# Notebook: fitting a nanobody to a putative endonuclease

The target is a putative endonuclease, and the chain shown may be only one domain of it. The binder is a nanobody, a single antibody domain that reaches its target mainly through three loops, CDR1 to CDR3. Both chains are numbered sequentially from their first residue, not by an antibody scheme.

Target: MTRINVVPTTELTNKHLMAEYRELPRIFTEVKKKVINGISVNDLTQPEHYKMGQGHVMFFMSRCGWLIHRYVMLHDELIRRGYSLNDEMYTSIVNGVNDIPMEFMDWYEPTDSAMTINRARITDRLNN

Starting design: QVQLVESGGGVVQTGDSLMLSCTVSGHISSRATIGWFRQTPRKQREFVAAIFLSPNIPIYGNSVKGRFTVSRDNAKNMVYLRMNSLKPEDTAVYFCAVALGNSDGLFSAELWDYWGQGTQVTVSS

Predicted structure:
Amino acid sequence: MTRINVVPTTELTNKHLMAEYRELPRIFTEVKKKVINGISVNDLTQPEHYKMGQGHVMFFMSRCGWLIHRYVMLHDELIRRGYSLNDEMYTSIVNGVNDIPMEFMDWYEPTDSAMTINRARITDRLNN
Amino acid sequence: QVQLVESGGGVVQTGDSLMLSCTVSGHISSRATIGWFRQTPRKQREFVAAIFLSPNIPIYGNSVKGRFTVSRDNAKNMVYLRMNSLKPEDTAVYFCAVALGNSDGLFSAELWDYWGQGTQVTVSS
């Protein structure tokens, strides 16, 4: 459902770029729900590495510092490609990250292995 | 073009606090990142903390999370690093840096575009 790419935004098709931009903020919503319910980052059952399928979203829930950076990169690439985007929605999402506790705001640097997994999935979707 | 000047370094004792300042001269994009690295002799520069200028989000390295705070004063073109609960392991030359582009390589010093001269922080036992 929610799918986060880790390859550079310039590698994505228009369809994949727009889909990720629309879907990514759902992770912020899920993290905020966990925070409201008293769940800490230590309570998360996260996979160790970037993966597709089960655990994909859970991997990112502690890495919201990178996710907001990714969101800005997606936004800027869509603007560069000539899209008109909803400024109020963008501003609301960006400001809403301030409600996320620092323990969930980790950085992430995609590895070569993570990019290989992501590129394989992208290729598979383009062939289907 | 862009010049960075650090200040506030010095010698302190374990458990003390210290605040470093970085003055940024010149024009930088609102998408730039301003950050702090530190270096001990014979080691690579280690990422400490950074702040995105827009959307003004701080990011911390694991070794300093919870102890250090990065912040920004737009009116004065200054970025600060408040260092609390200092340990001897924090002893290093601290560098202010600017990254102009949107890069995933926040921890990779070679991807940062401008650097200050550095300021020494020494934490005694």

Every structure here is a computed model, and every outcome is a prediction drawn from such models, not a laboratory measurement.

The nanobody sits on a mostly helical face of the target, bordered by a loop that runs through D106, W107 and E109. In CDR1, R31 forms a salt bridge with target D76 and rests on V72. In CDR2, F52 lies against H69 and W107, P55 against V72 and V94, I57 against I68, and I59 against G65 and W107. From the framework, K65 pairs with D106, and both it and Y60 touch M102. CDR3 supplies the rest: N102 meets M73, the S103 backbone hydrogen-bonds to H69, D104 hydrogen-bonds to W66 and rests on P110, and L106 and F107 cover W107, each with a backbone hydrogen bond to E109.

Each candidate below modifies the working design, meaning the best one so far.

## 1. F52G, I57L, E110S

Two replacements fall in CDR2: F52G, where the phenylalanine covers H69 and W107, and I57L, where the isoleucine meets I68. The third, E110S, is in CDR3 at a residue with no steady target contact.

Relative to the working design, the trio seems, in the model, to strongly disfavor complex formation with the target. The working design stays as it was. G52 has no steady contact, while L57 still rests on I68 and S110 touches nothing. The lost aromatic surface at 52 is a likely cause, though the three changes are not separated.

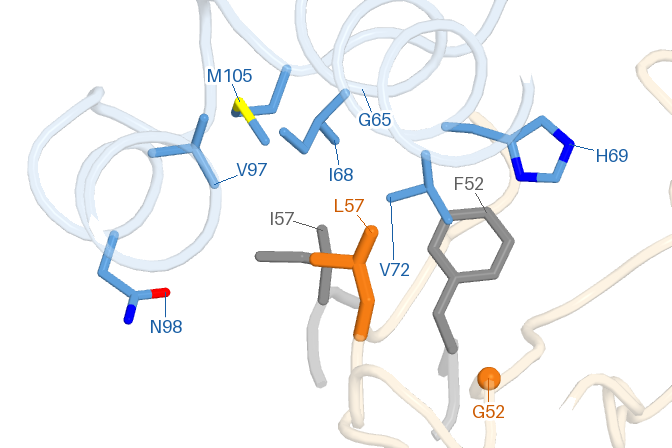
Close-up of I57L and F52G, with the old side chains gray, the new ones orange and target residues including I68, H69 and V72 blue. Each close-up shows one of several predicted models, with close polar atoms joined by dashes; a bond that most other predictions lack is treated as absent in the text.

## 2. P55A, G105E, F107W

P55 in CDR2 sits against V72 and V94. In CDR3, G105 only grazes E109, and F107 covers W107 and E109. The replacements are P55A, G105E and F107W.

Benchmarked against the working design, this variant is predicted to rank far lower for binding, and it is set aside. The whole pose shifts. W107 of the binder still covers the target's W107 and E109 and adds P110, but A55 has only a faint contact with V94, and E105 only one with M115. Alanine's smaller surface at 55 may contribute, but the shift blurs any single cause.

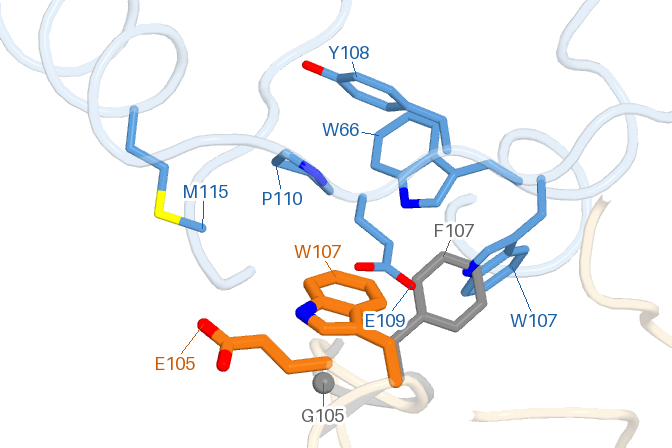
Close-up of F107W and G105E, with the old binder laid onto the new pose, near target W107, E109, P110 and M115.

## 3. F52T, G105L, F107Y

The same CDR2 phenylalanine, against H69 and W107, becomes threonine. In CDR3, G105, at the edge of E109, becomes leucine, and F107, on W107 and E109, becomes tyrosine.

Predicted engagement of the target by the F52T, G105L, F107Y variant wanes, and the working design is kept. Y107 retains its predecessor's contacts and L105 now rests on E109, but T52 only brushes H69, and D104 loses its hydrogen bond to W66. Threonine is smaller than phenylalanine and not aromatic, which probably costs contact at 52.

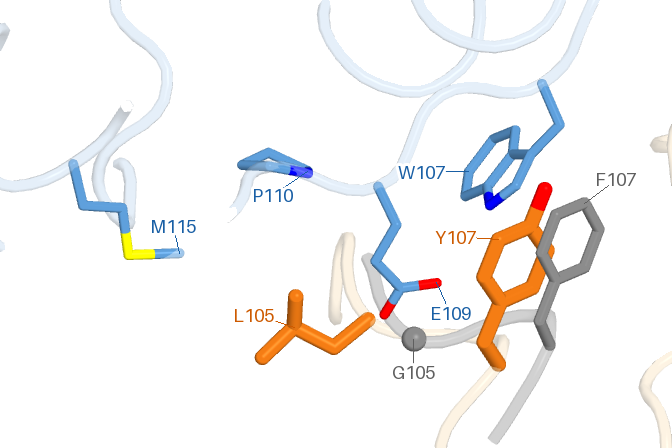
Close-up of F107Y and G105L beside target W107, E109, P110 and M115.

## 4. D104K, G105A, L106S

All three replacements are neighbors in CDR3. D104 hydrogen-bonds to W66 and rests on P110, G105 lightly meets E109, and L106 lies on W107 with a backbone hydrogen bond to E109.

One would expect the D104K, G105A, L106S variant, compared with the working design, to bind the target much more weakly. It is not carried forward. The model settles on no reliable arrangement, so there are no new contacts to read. Swapping a greasy leucine for a small polar serine beside W107 is a plausible part of the loss.

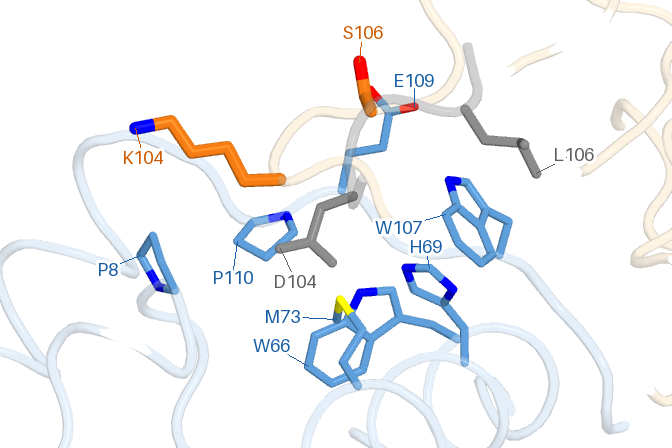
Close-up of D104K and L106S, with the variant laid onto the earlier design's pose, near target W66, W107, E109 and P110.

## 5. N56D

This single replacement is in CDR2, where N56 has no steady contact with the target.

Relative to the working design, N56D seems, by prediction, to strongly disfavor complex formation with the target, so N56 stays. D56 makes no steady contact either. The replacement adds a negative charge, but the contacts do not explain why that should matter so much.

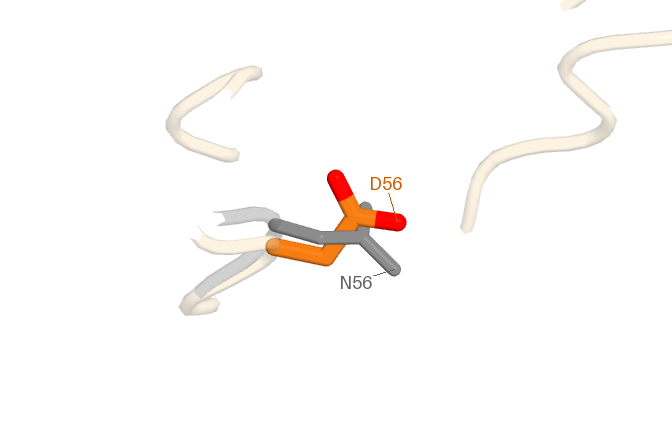
Close-up of N56D, with no target residue close enough to be drawn.

## 6. N102L, F107Y, S108R

This CDR3 candidate changes N102, which rests on M73; F107, which covers W107 and E109; and S108, which just reaches E109. They become leucine, tyrosine and arginine.

Benchmarked against the working design, the variant is predicted to rank higher for binding. All three replacements are carried forward. L102 now reaches H69 and V72 as well as M73, while Y107 and R108 keep the contacts of the residues they replace. A greasy side chain suits V72 and M73 better than a polar asparagine, so L102 is a likely contributor, though not a proven one.

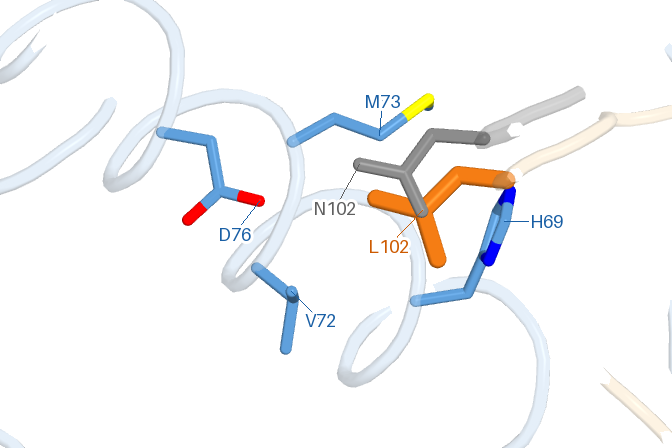
Close-up of N102L beside target H69, V72, M73 and D76.

## 7. L102E, S103F, D104E

In the updated working design, L102 lies against H69, V72 and M73, and the S103 backbone hydrogen-bonds to H69. D104 hydrogen-bonds to W66 and H69, with a backbone hydrogen bond to W107 and contact with P110. The replacements are L102E, S103F and D104E.

Predicted engagement of the target by this variant wanes, and the working design stands. E102 keeps only a light touch on M73, and E104 has only loose contacts where D104 had hydrogen bonds. F103 preserves the backbone bond. A charged glutamate is a poor match for the greasy patch that L102 covers, which may explain part of the drop.

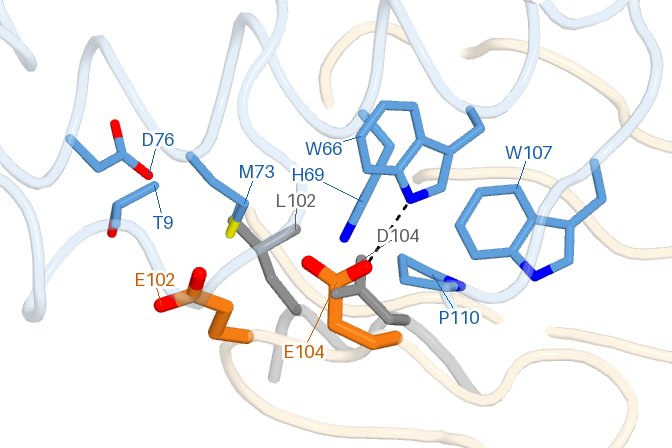
Close-up of D104E and L102E near target W66, H69, M73, W107 and P110.

## 8. G105L

G105 in CDR3 makes slight contact with W107 and E109. Here leucine replaces it, alone.

One would expect the G105L variant, compared with the working design, to bind the target more weakly. G105 is retained. L105 rests on E109, but R31 leaves V72 and D104 loses its backbone hydrogen bond to W107. A greasy side chain gains little from a charged glutamate, which may be why the added contact does not pay.

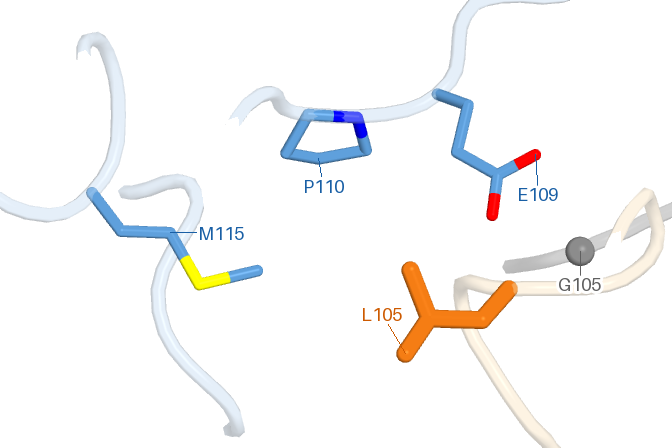
Close-up of G105L beside target E109, P110 and M115.

## 9. I57L

I57 in CDR2 lightly touches I68, V97, N98 and M105. Leucine, the same size but branched differently, takes its place.

Relative to the working design, I57L seems, in the model, to disfavor complex formation with the target, and isoleucine stays. L57 sits firmly on I68, so the local contact looks sound. The visible losses are at D104, which gives up its hydrogen bond to W66, its backbone hydrogen bond to W107 and its contact with P110. That polar loss may outweigh the gain at 57.

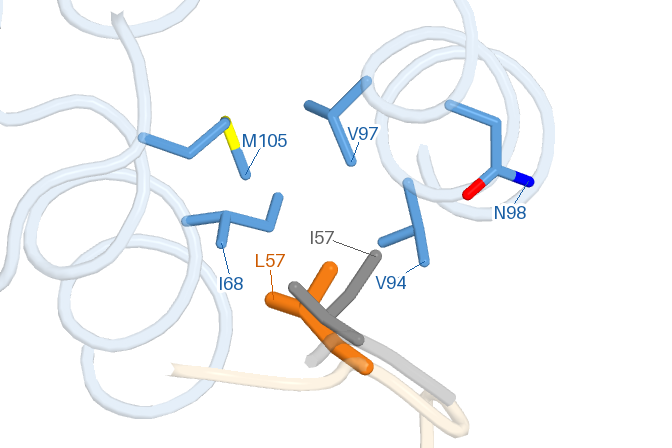
Close-up of I57L near target I68, V94, V97, N98 and M105.

## 10. F52L, L102V, Y107M

F52 covers H69 and W107, L102 covers H69, V72 and M73, and Y107 covers W107 and E109 with a backbone hydrogen bond to E109. They become leucine, valine and methionine.

Benchmarked against the working design, the variant is predicted to rank lower for binding, and none of the three is kept. L52 trades W107 for V72, V102 holds only M73, and M107 loses the backbone hydrogen bond. Valine is shorter than leucine, which could account for the reduced reach at 102, but the overall result belongs to the group.

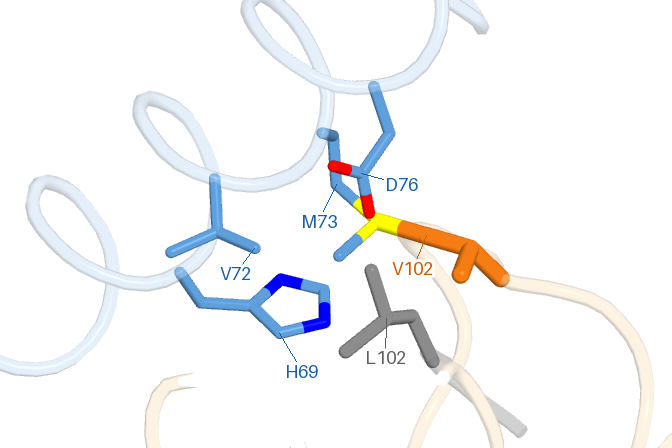
Close-up of L102V beside target H69, V72, M73 and D76.

## 11. D104E, G105S, L106V

These CDR3 neighbors are D104, with its hydrogen bonds to W66 and H69; G105, at the edge of W107 and E109; and L106, on W107 with a backbone hydrogen bond to E109. The replacements are glutamate, serine and valine.

Predicted engagement of the target by the D104E, G105S, L106V variant wanes sharply, and the working design remains. S105 gains a hydrogen bond to E109 and V106 keeps its predecessor's contacts, but E104 now lies against P8 and M73. Glutamate has the same charge as aspartate but is longer, which may put its acid group out of place.

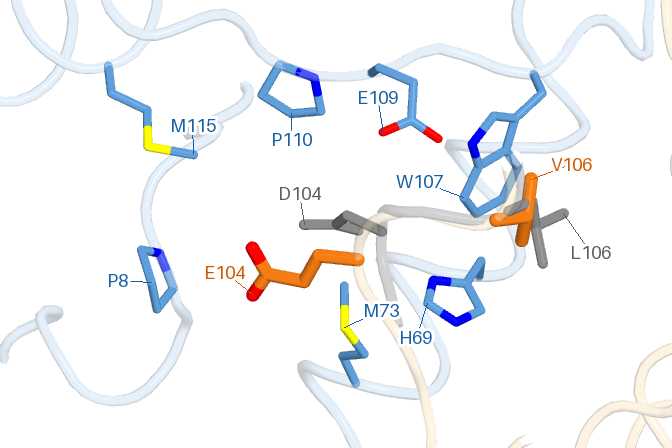
Close-up of D104E and L106V near target P8, M73, W107, E109 and P110.

## 12. L106I

L106 in CDR3 rests on W107, and its backbone hydrogen-bonds to E109. Isoleucine replaces it, with nothing else altered.

One would expect the L106I variant, compared with the working design, to bind the target more weakly, so leucine stays. I106 still lies on W107 but lacks the backbone hydrogen bond. The two side chains are equally greasy, so the difference probably comes from shape.

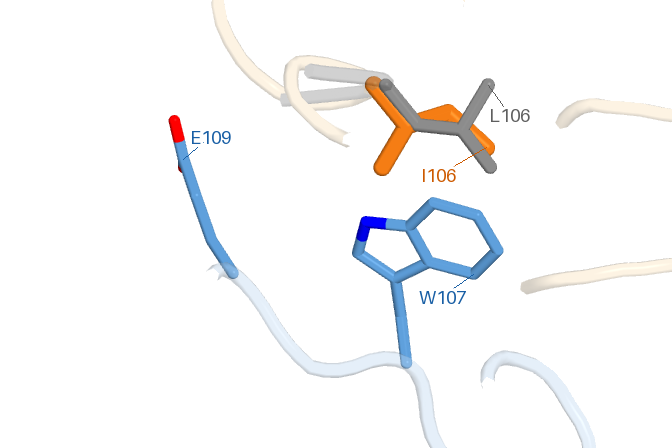
Close-up of L106I beside target W107 and E109.

## 13. I57F, I59Y, Y107A

Two replacements are in CDR2: I57F, at a residue lightly touching I68, V97, N98 and M105, and I59Y, at one resting on G65 and W107. The third, Y107A, is in CDR3, where the tyrosine covers W107 and E109.

Relative to the working design, the trio seems, by prediction, to strongly disfavor complex formation with the target, and it is dropped. F57 and Y59 both gain contact, but A107 no longer covers W107. Losing the aromatic ring there is a reasonable suspect, though the larger CDR2 residues could also contribute.

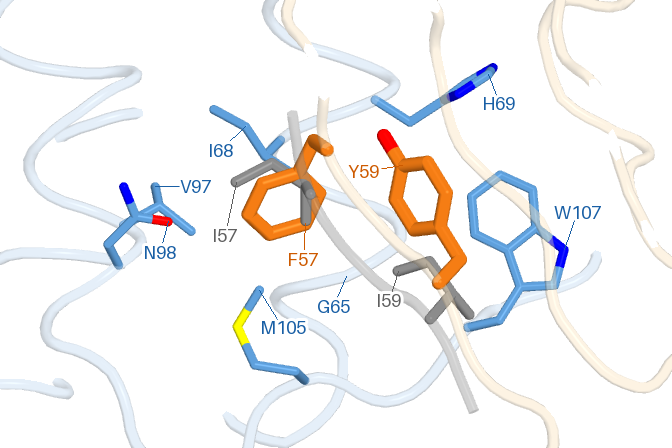
Close-up of I59Y and I57F near target G65, I68, H69, V97, M105 and W107.

## 14. I57L, G105L, L111E

I57L and G105L return, now together and joined by L111E. I57 and G105 have only light contacts, with I68 and its surroundings and with W107 and E109 respectively. L111, in CDR3, has no steady target contact.

Benchmarked against the working design, the variant is predicted to rank higher for binding, and all three replacements are carried forward. The pose shifts: L57 rests on I68, L105 moves to the edge of M115, F47 reaches W107, F52 trades W107 for V72, and N62 meets D106. I57L and G105L each looked unfavorable alone, so the gain probably depends on the combination or the new pose; E111 itself touches nothing.

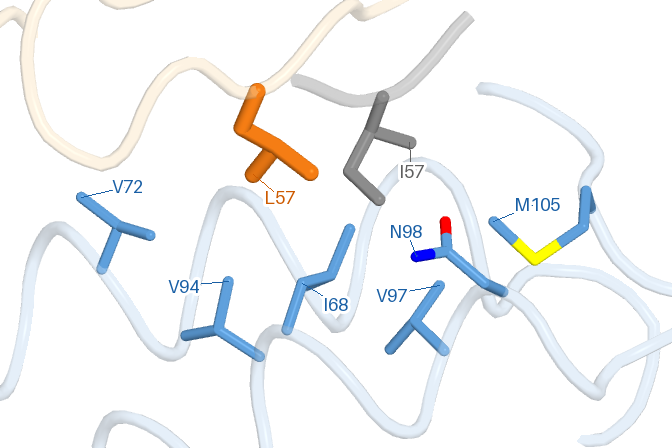
Close-up of I57L beside target I68, V72, V94, V97 and M105.

## 15. F52L

In the shifted pose, F52 in CDR2 lies against H69 and V72. Leucine replaces it, alone.

Predicted engagement of the target by the F52L variant intensifies, and L52 joins the working design. It touches the same two residues, so the contacts do not explain the gain. A smaller greasy side chain may simply fit better here.

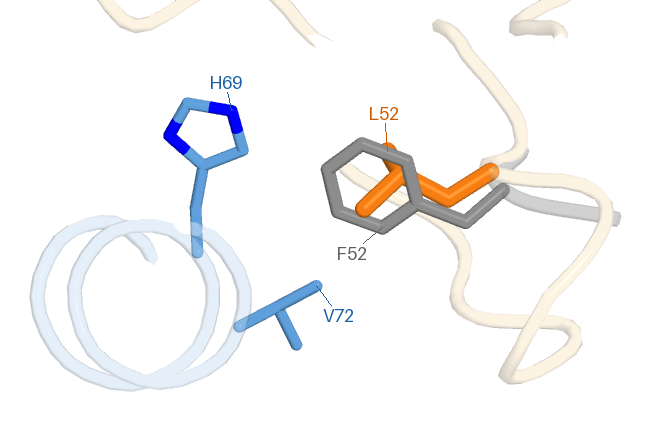
Close-up of F52L beside target H69 and V72.

## 16. I59K, S103Y, Y107E

I59 in CDR2 rests on W107. In CDR3, the S103 backbone hydrogen-bonds to H69, and Y107 covers W107, E109 and P110. The replacements are lysine, tyrosine and glutamate.

One would expect the I59K, S103Y, Y107E variant, compared with the working design, to bind the target much more weakly. It is not adopted. No dependable pose emerges, so contacts cannot be compared. Y107E would bring a negative charge toward E109, also negative, which is a likely source of trouble.

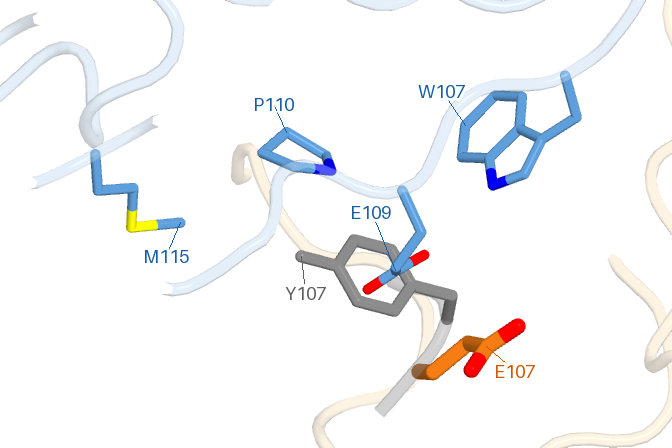
Close-up of Y107E near target W107, E109, P110 and M115.

## 17. L105I

L105 in CDR3 has light contact with P8 and M115. Isoleucine replaces it, alone.

Relative to the working design, L105I seems, in the model, to disfavor complex formation with the target, and leucine stays. I105 has no steady contact, F47 leaves W107, and D104 no longer rests on T9. Size and greasiness are unchanged, so side-chain shape is the likelier reason.

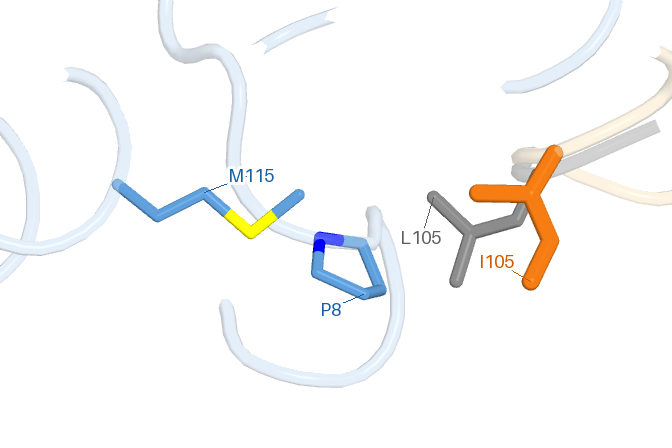
Close-up of L105I beside target P8 and M115.

## The final design

The best design is the one reached with F52L. It carries F52L, I57L, N102L, G105L, F107Y, S108R and L111E, and its predicted binding is far better than the start's.

Final design: QVQLVESGGGVVQTGDSLMLSCTVSGHISSRATIGWFRQTPRKQREFVAAILLSPNLPIYGNSVKGRFTVSRDNAKNMVYLRMNSLKPEDTAVYFCAVALGLSDLLYRAEEWDYWGQGTQVTVSS

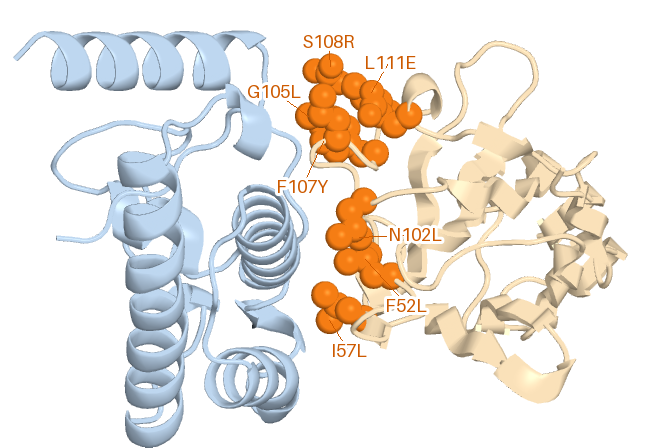
The whole final complex, with the target pale blue, the binder pale orange and the side chains that differ from the start shown as orange spheres.

## What this target wants from a binder

The predictions favor greasy side chains of the right shape over the helical face. Leucine at 52 meets H69 and V72, leucine at 57 meets I68, and leucine at 102 meets M73 and the greasy part of D76. Position 52 fares poorly as glycine or threonine, and 102 as valine or glutamate, though always in company. Leucine at 52, 57 and 105 pays off only in the shifted pose, so a replacement that fails in one setting can deserve another trial in a new one.

Around W107, the predictions favor leucine at 106 and tyrosine at 107. Isoleucine at 106 is worse by itself; serine and valine there, and methionine, alanine or glutamate at 107, appear only in losing groups. Near E109, added negative charge is best avoided.

Aspartate at 104 looks worth keeping. In the final model it pairs with R70 and hydrogen-bonds to T9, and both lysine and glutamate appear there only in candidates that lose. R31 with D76 and K65 with D106 supply further charge pairing, but neither binder residue is ever varied, so their importance is untested. N56 is a caution: aspartate there is strongly disfavored although the position touches nothing, so lack of contact does not make a position free to change.